Mutating an antibody Fv against a general stress protein from Bacillaceae

Target sequence: MAVIKELTTENEWNDMYRKSNEKKVYIFKHSTQCPISAEANEVYEKYVSNYTEDDAEFCLVKVIESRPVSNLIANDLEVTHHSPQLIIVEDESPSWCDTHRNITIESIKTALNEI

Starting antibody, VH and VL: VH: QVQLQQSGPGLVKPSGTLSLTCAVSGASIFRMHSHSWVRQSPGRGLEWIGGIDIFHIIHYSPSLKSRVTMSVDQPKNQFSLHLTSVTAADTAVYYCARELQGLDYWGQGTLVTVSS VL: DIQLTQSPSSLSVSVGDRVTITCRASQAAYFDHAWYQQKPGKAPKLLLYAFDNLHSGVPSRFSGSGSGTDFTLTISSLQPEDFATYYCQHEDGLHFFGGGTKVEIK

Predicted complex (target, then binder):
Amino acid sequence: MAVIKELTTENEWNDMYRKSNEKKVYIFKHSTQCPISAEANEVYEKYVSNYTEDDAEFCLVKVIESRPVSNLIANDLEVTHHSPQLIIVEDESPSWCDTHRNITIESIKTALNEI
Amino acid sequence: QVQLQQSGPGLVKPSGTLSLTCAVSGASIFRMHSHSWVRQSPGRGLEWIGGIDIFHIIHYSPSLKSRVTMSVDQPKNQFSLHLTSVTAADTAVYYCARELQGLDYWGQGTLVTVSS
Amino acid sequence: DIQLTQSPSSLSVSVGDRVTITCRASQAAYFDHAWYQQKPGKAPKLLLYAFDNLHSGVPSRFSGSGSGTDFTLTISSLQPEDFATYYCQHEDGLHFFGGGTKVEIK
Repeated sequence: MAVIKELTTENEWNDMYRKSNEKKVYIFKHSTQCPISAEANEVYEKYVSNYTEDDAEFCLVKVIESRPVSNLIANDLEVTHHSPQLIIVEDESPSWCDTHRNITIESIKTALNEI
Repeated sequence: QVQLQQSGPGLVKPSGTLSLTCAVSGASIFRMHSHSWVRQSPGRGLEWIGGIDIFHIIHYSPSLKSRVTMSVDQPKNQFSLHLTSVTAADTAVYYCARELQGLDYWGQGTLVTVSS
Repeated sequence: DIQLTQSPSSLSVSVGDRVTITCRASQAAYFDHAWYQQKPGKAPKLLLYAFDNLHSGVPSRFSGSGSGTDFTLTISSLQPEDFATYYCQHEDGLHFFGGGTKVEIK
């Protein structure tokens, strides 16, 4: 059963950015003040709790509380910032992204090539 | 250094079509960026017209949707705006813009006047 | 659709004044907010994104606050280069702008 790691420092993001050369890295940008983000976070947690492989890292960044990390992710990946937002990073590049109410179990399965 | 350079005619006849192009340099328009057209007139302020989202899907303002199209020219790294059946109410300064963290890069603006 | 109402529509102020501009959304706004500065003949310039993050090169006298329906831009000590029109923006798949607040010299 996989666990979600909260990124609170730029070094933690830099480590995951480099790790994306070895594994898929999921980055969930969460707004703690937003009910839509809370709904998306529940979907993310459910997906991660059912994940049984050892080929991914699952991360969360709180976009209000950890703004420097959220900004660095957007700059490094060159992905337009949104919250809620889910990004899959492979080989230091974004391979998939979804935002707002579009974050569902089905959209995550699509990103994993379970179309 | 990302730059957005606009081109297109500044005068359009009533009932005609307004056509503008935005050329992007310093970054690919197919990276996960949003790109938009925004216009500004004295009576309406800033008004979003439409944009290409990070999934490369084009969205239009509901108020303009029946008259507007946008397109992408991948080889030229350009995106374009077409607004049909124009009237004097469409006279405005038109901007293209890129969004990474807010609309952080803007074209120079093109005044388009709709006049006979 | 979300409507953004800025207050006031214009201000007459002096250099050194504290300036407060408000933006009210017609619905609770839990998505990204931004503030823009525009001078005549120029494109808008991003000041703040994601509520209160300063864009690169923006002076620390600019700050943002708020949540839900109410958002505020503050200039702690107005400088001569700050006379401009200010716009709020809310983003929710579509983009919505406030009507603007013109900050003029008294």

The site centred on a target loop running from E78 to S83 and a strand from P94 to T99. Around these lay the loop at S31 to C34, loop residues H100 and N102, and helical residues including P35, R67, N71, A74, N75 and E114.

Antibody residues are marked H: (heavy) or L: (light) and numbered sequentially along each chain, while target residues have no prefix. Every structure here was modelled, and every statement about binding is a computed prediction, not a measurement. Each candidate was made from the baseline, the best design up to that point.

1. Compared with the starting baseline, the binder carrying H:F55R in CDR-H2 showed a predicted gain in affinity. The starting antibody had no reliable modelled position on the target, whereas the new arginine lay against D98 and formed a salt bridge with it. Pairing opposite charges probably helped anchor the loop, and the mutation was kept.

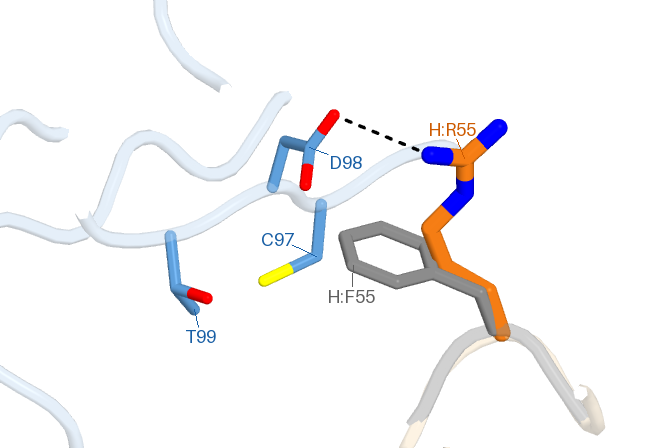
H:F55R near target C97, D98 and T99, with the old side chain gray, the new one orange and target residues blue. In every panel, a dashed line is a polar contact in that particular model; some don't hold up in repeat predictions, and the text doesn't count them.

2. In the L:Y30R variant, predicted binding was weaker than in the baseline. This CDR-L1 tyrosine had rested on C34 and P35, and with arginine the complex could no longer be modelled with confidence. A flexible, charged chain seemed a poor substitute for a ring on this largely nonpolar patch. The tyrosine stayed.

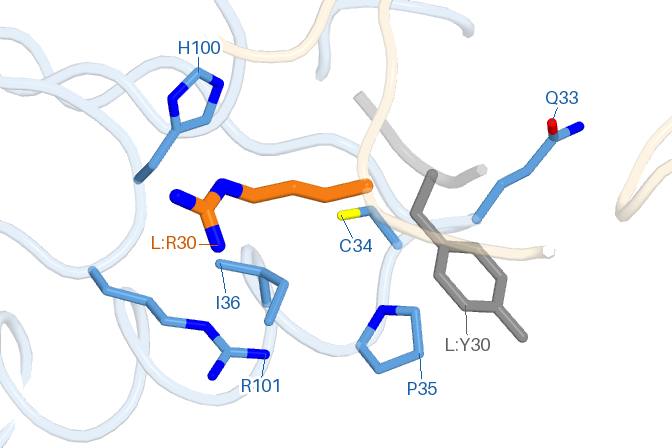
L:Y30R near target Q33, C34, P35 and I36.

3. The binder was changed by H:M32R in CDR-H1, and predicted binding was impaired. Methionine had nestled against V79, P94, W96 and C97 while its backbone hydrogen-bonded to that of T80. Arginine left the docking uncertain, plausibly because a charge is costly among such hydrophobic neighbours. It was discarded.

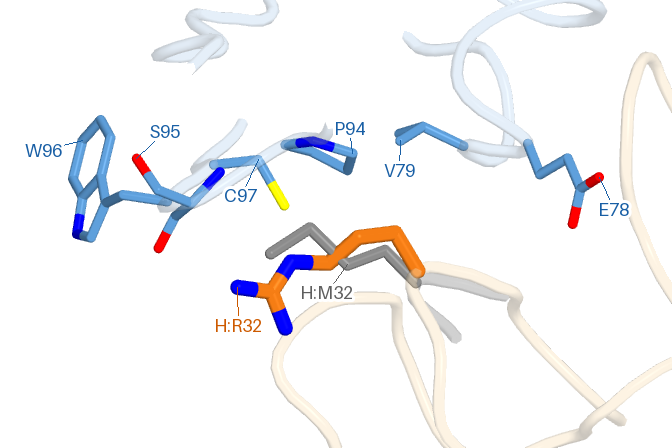
H:M32R near target V79, P94, W96 and C97.

4. Against the baseline, the binder carrying H:R31K, H:M32F and H:I57R showed a large predicted gain in affinity. H:F32 kept the methionine's contacts and also reached S95, a nonpolar ring suiting that hydrophobic patch. In CDR-H2, H:R57 formed a salt bridge with D98 where isoleucine had made no lasting contact. H:R31 had only grazed E78, and lysine held no steady contact. The first two of these changes in contact looked useful, but the credit could not be divided. All three mutations were carried forward.

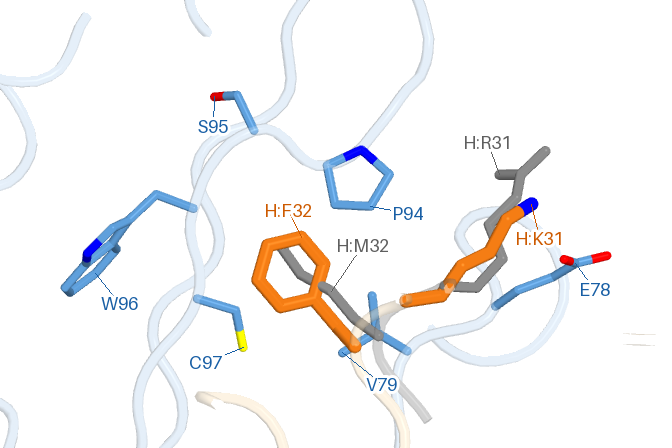
H:M32F and H:R31K near target E78, V79, P94, S95, W96 and C97.

5. In the H:I54T variant, predicted binding was about as strong as in the baseline. This CDR-H2 isoleucine had touched T80, H82, C97 and T99, while threonine only brushed T80 and C97. Elsewhere, L:F31 came to rest on P84. The isoleucine's wider reach appeared dispensable, but with no gain the baseline stood.

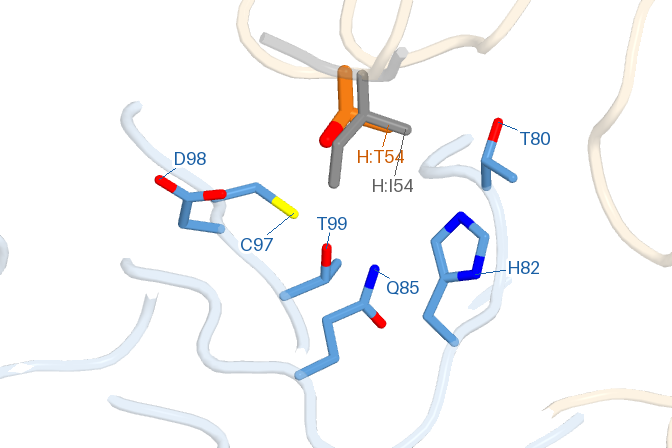
H:I54T near target T80, H82, C97 and T99.

6. The binder was changed by L:F31D in CDR-L1, and predicted binding was enhanced. Phenylalanine had leaned on C34, I36 and H100. Aspartate instead hydrogen-bonded to H82, H100 and the backbone of S83, and its own backbone bonded to H81. Histidines and backbone amides can donate hydrogen bonds to a carboxylate, which may explain the benefit despite lost bonds from L:Y49 to N71 and L:E91 to H82. This became the baseline.

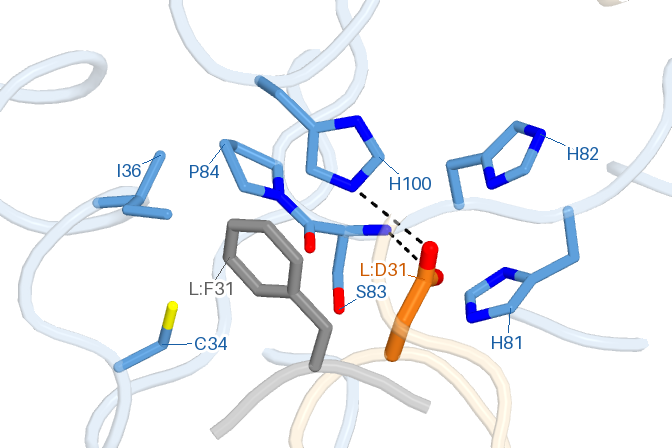
L:F31D near target H81, H82, S83 and H100.

7. Relative to the baseline, the binder carrying H:I54T, H:R55F and H:E99Y showed a large predicted loss of affinity. H:T54 retained only T80, and H:Y99 in CDR-H3 made the same contacts with T80 as glutamate had. H:F55 still lay on C97 and D98 but could not form a salt bridge, and the bridge from H:R57 to D98 vanished too. Lost charge pairing was the likeliest cause, though the other mutations may have contributed. None was kept.

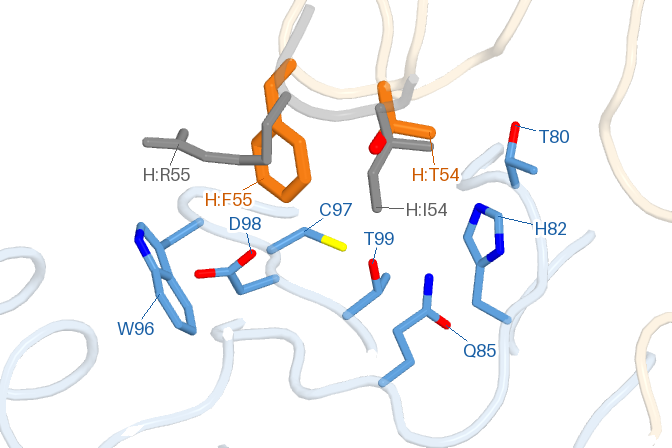
H:I54T and H:R55F near target T80, H82, C97, D98 and T99.

8. In the variant with L:Y30H and L:F51N, predicted binding was weaker than in the baseline. Histidine kept Q33 but lost the tyrosine's contacts with C34, P35 and S83. In CDR-L2, asparagine gave up the phenylalanine's contact with R67, and nearby L:D31 lost H82. Either smaller, more polar replacement could have been responsible, and both were dropped.

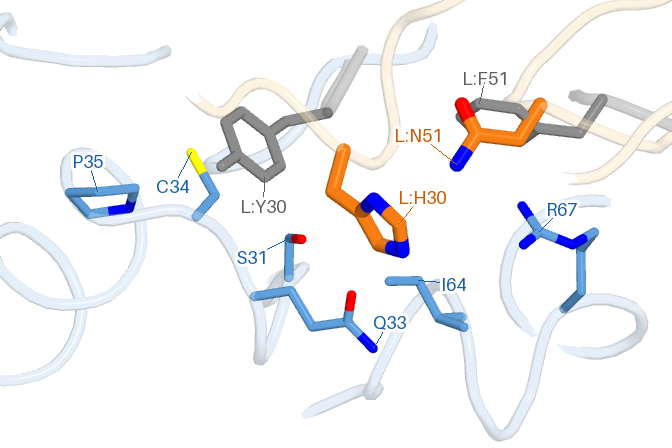
L:Y30H and L:F51N near target Q33, C34, P35 and R67.

9. The binder was changed by H:H33Q in CDR-H1, and predicted binding improved. Histidine and glutamine both hydrogen-bonded to the backbone of E78, while neighbouring H:F32 lost its backbone bond to T80. These contacts did not explain the gain. The glutamine joined the baseline.

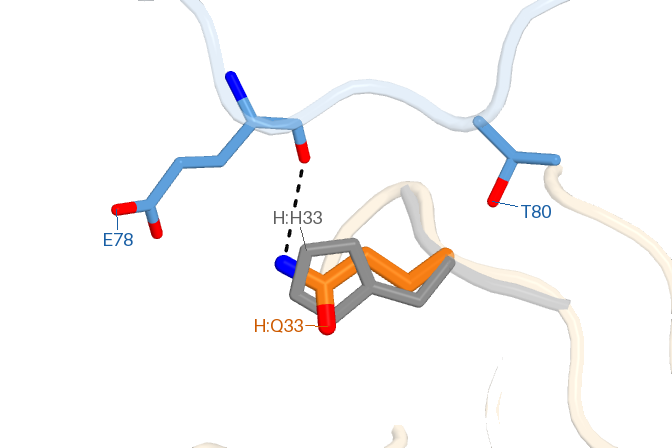
H:H33Q near target E78 and T80.

10. Compared with the baseline, the binder carrying H:R57L and L:Y49L showed a predicted loss of affinity. H:R57 had paired with D98 and touched N102, while the framework residue L:Y49 had only skimmed N71 and N75. Neither leucine made a lasting contact. The missing salt bridge was the more obvious suspect, and a new one between L:D52 and R67 apparently did not compensate. The pair was set aside.

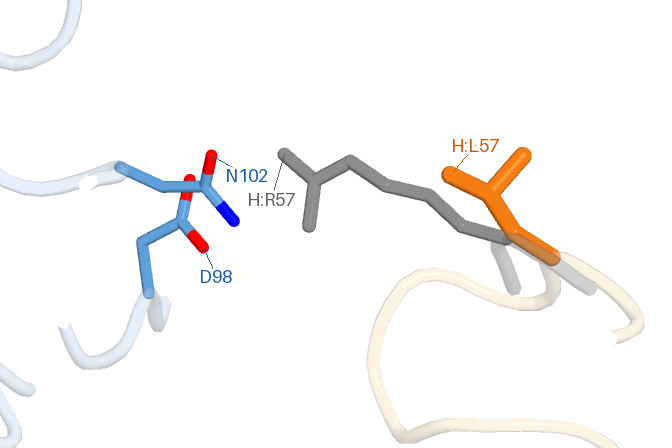
H:R57L near target D98 and N102.

11. In the H:Q101L variant, predicted binding roughly matched the baseline. This CDR-H3 glutamine had hydrogen-bonded to N75 and the backbone of N71. Leucine lost those bonds but stayed against N71 and A74 and added H81. Nonpolar contact may have made up for the polar bonds, and the baseline was unchanged.

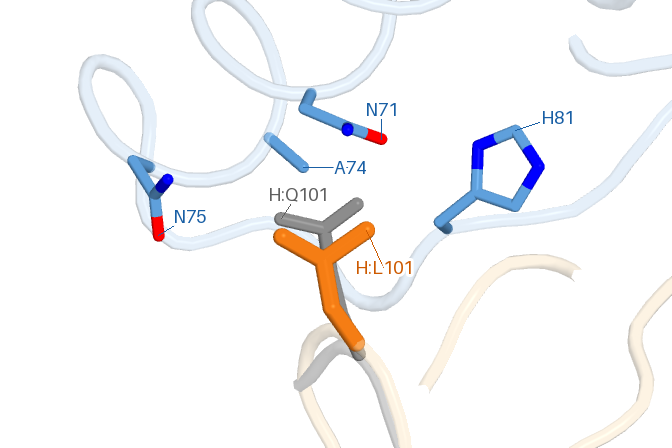
H:Q101L near target N71, A74, N75 and H81.

12. The binder was changed by H:R55Y, and predicted binding was severely impaired. Arginine had formed salt bridges with D98 and E114. Tyrosine hydrogen-bonded to D98, N102 and the backbone of T99, but H:R57 again lost its bridge to D98. Together with the phenylalanine results, this suggested that a neutral ring could not replace positive charge here, even with hydrogen bonds. The arginine stayed.

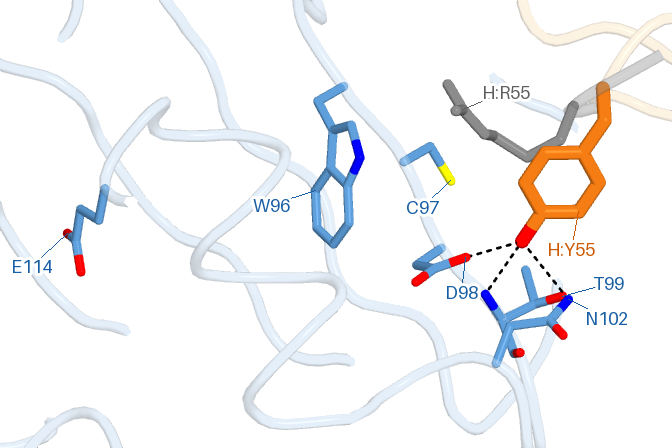
H:R55Y near target D98, T99, N102 and E114.

13. Against the baseline, the binder carrying H:R57W showed a large predicted loss of affinity. Tryptophan lost both the salt bridge to D98 and the contact with N102, and found no steady partner. Like isoleucine and leucine before it, it had no charge to offer the aspartate, which probably accounted for much of the drop. It was rejected.

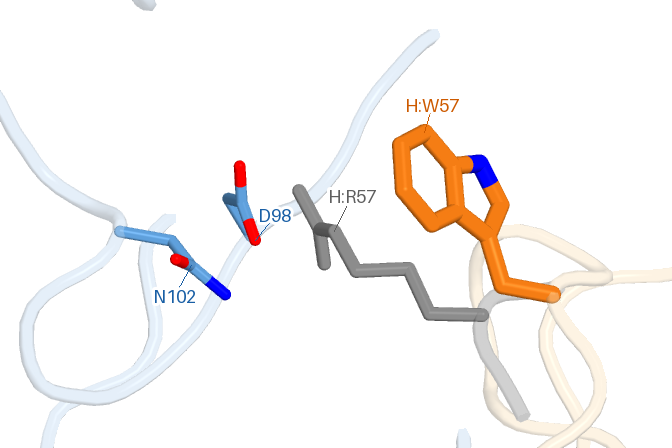
H:R57W near target D98 and N102.

14. In the H:I54F variant, predicted binding was weaker than in the baseline. Phenylalanine kept all the isoleucine's partners and added D98, while H:S34 stopped resting on T80. Touching more of the target did not help, perhaps because the ring crowded its neighbours. The mutation was not retained.

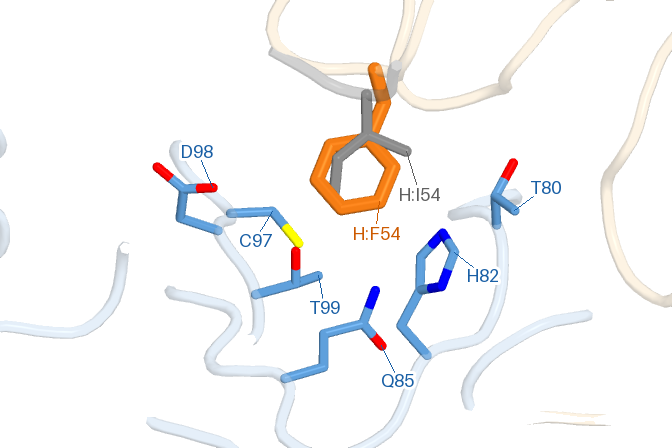
H:I54F near target T80, H82, C97, D98 and T99.

15. The binder was changed by H:I54V and L:N53S, and predicted binding was enhanced. Valine touched only C97, giving up T80, H82 and T99, while H:R55 gained contact with C97. In CDR-L2, serine preserved the asparagine's hydrogen bond to N71. The contacts offered no clear reason for the gain, and neither mutation was tested alone. Both were kept.

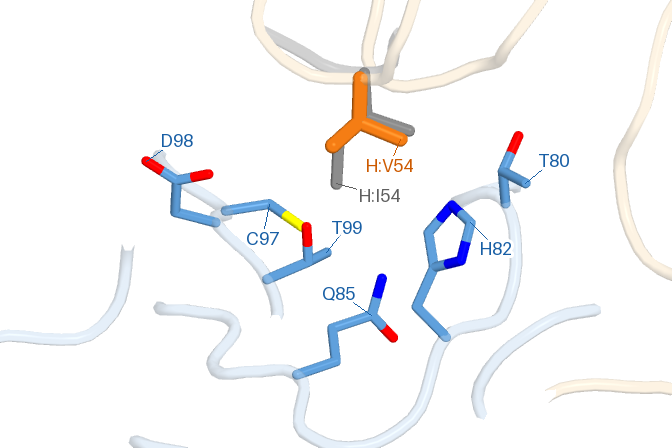
H:I54V near target T80, H82, C97 and T99.

Candidate 15 was the best design overall, with a confidently modelled interface and far stronger predicted binding than the start. It carried H:R31K, H:M32F, H:H33Q, H:I54V, H:F55R, H:I57R, L:F31D and L:N53S.

Final antibody: VH: QVQLQQSGPGLVKPSGTLSLTCAVSGASIFKFQSHSWVRQSPGRGLEWIGGIDVRHRIHYSPSLKSRVTMSVDQPKNQFSLHLTSVTAADTAVYYCARELQGLDYWGQGTLVTVSS VL: DIQLTQSPSSLSVSVGDRVTITCRASQAAYDDHAWYQQKPGKAPKLLLYAFDSLHSGVPSRFSGSGSGTDFTLTISSLQPEDFATYYCQHEDGLHFFGGGTKVEIK

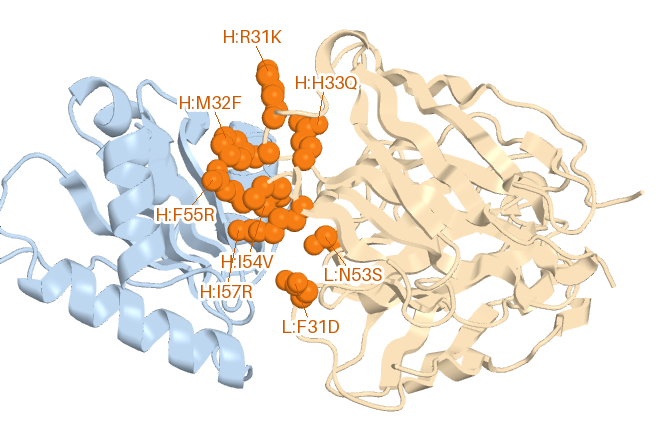
The whole final complex, with the target pale blue, the binder pale orange and side chains that differ from the start as orange spheres.

For this target, the predictions favored positive charge facing the acidic residues. In the final model H:R55 paired with E114 and H:R57 with D98, and every candidate that replaced either arginine with a neutral residue fared worse. They also favored a hydrophobic side chain such as H:F32 against V79, P94, W96 and C97, and a small acidic one, L:D31, beside H82, S83 and H100.

The target's E78 to H81 stretch was held largely through hydrogen bonds involving backbone atoms, from H:F32, H:Q33, H:S34, H:E99 and H:L100, with glutamine preferred to histidine at H:33. The aromatic residues L:Y30, on C34 and P35, and L:F51, on R67, appeared worth keeping, although the latter was never changed alone. H:54 accommodated isoleucine, threonine or valine, and H:101 either glutamine or leucine. The predictions argued against arginine at H:32 or L:30, a bulky ring at H:54, and any trade of the CDR-H2 charges for aromatic or aliphatic side chains.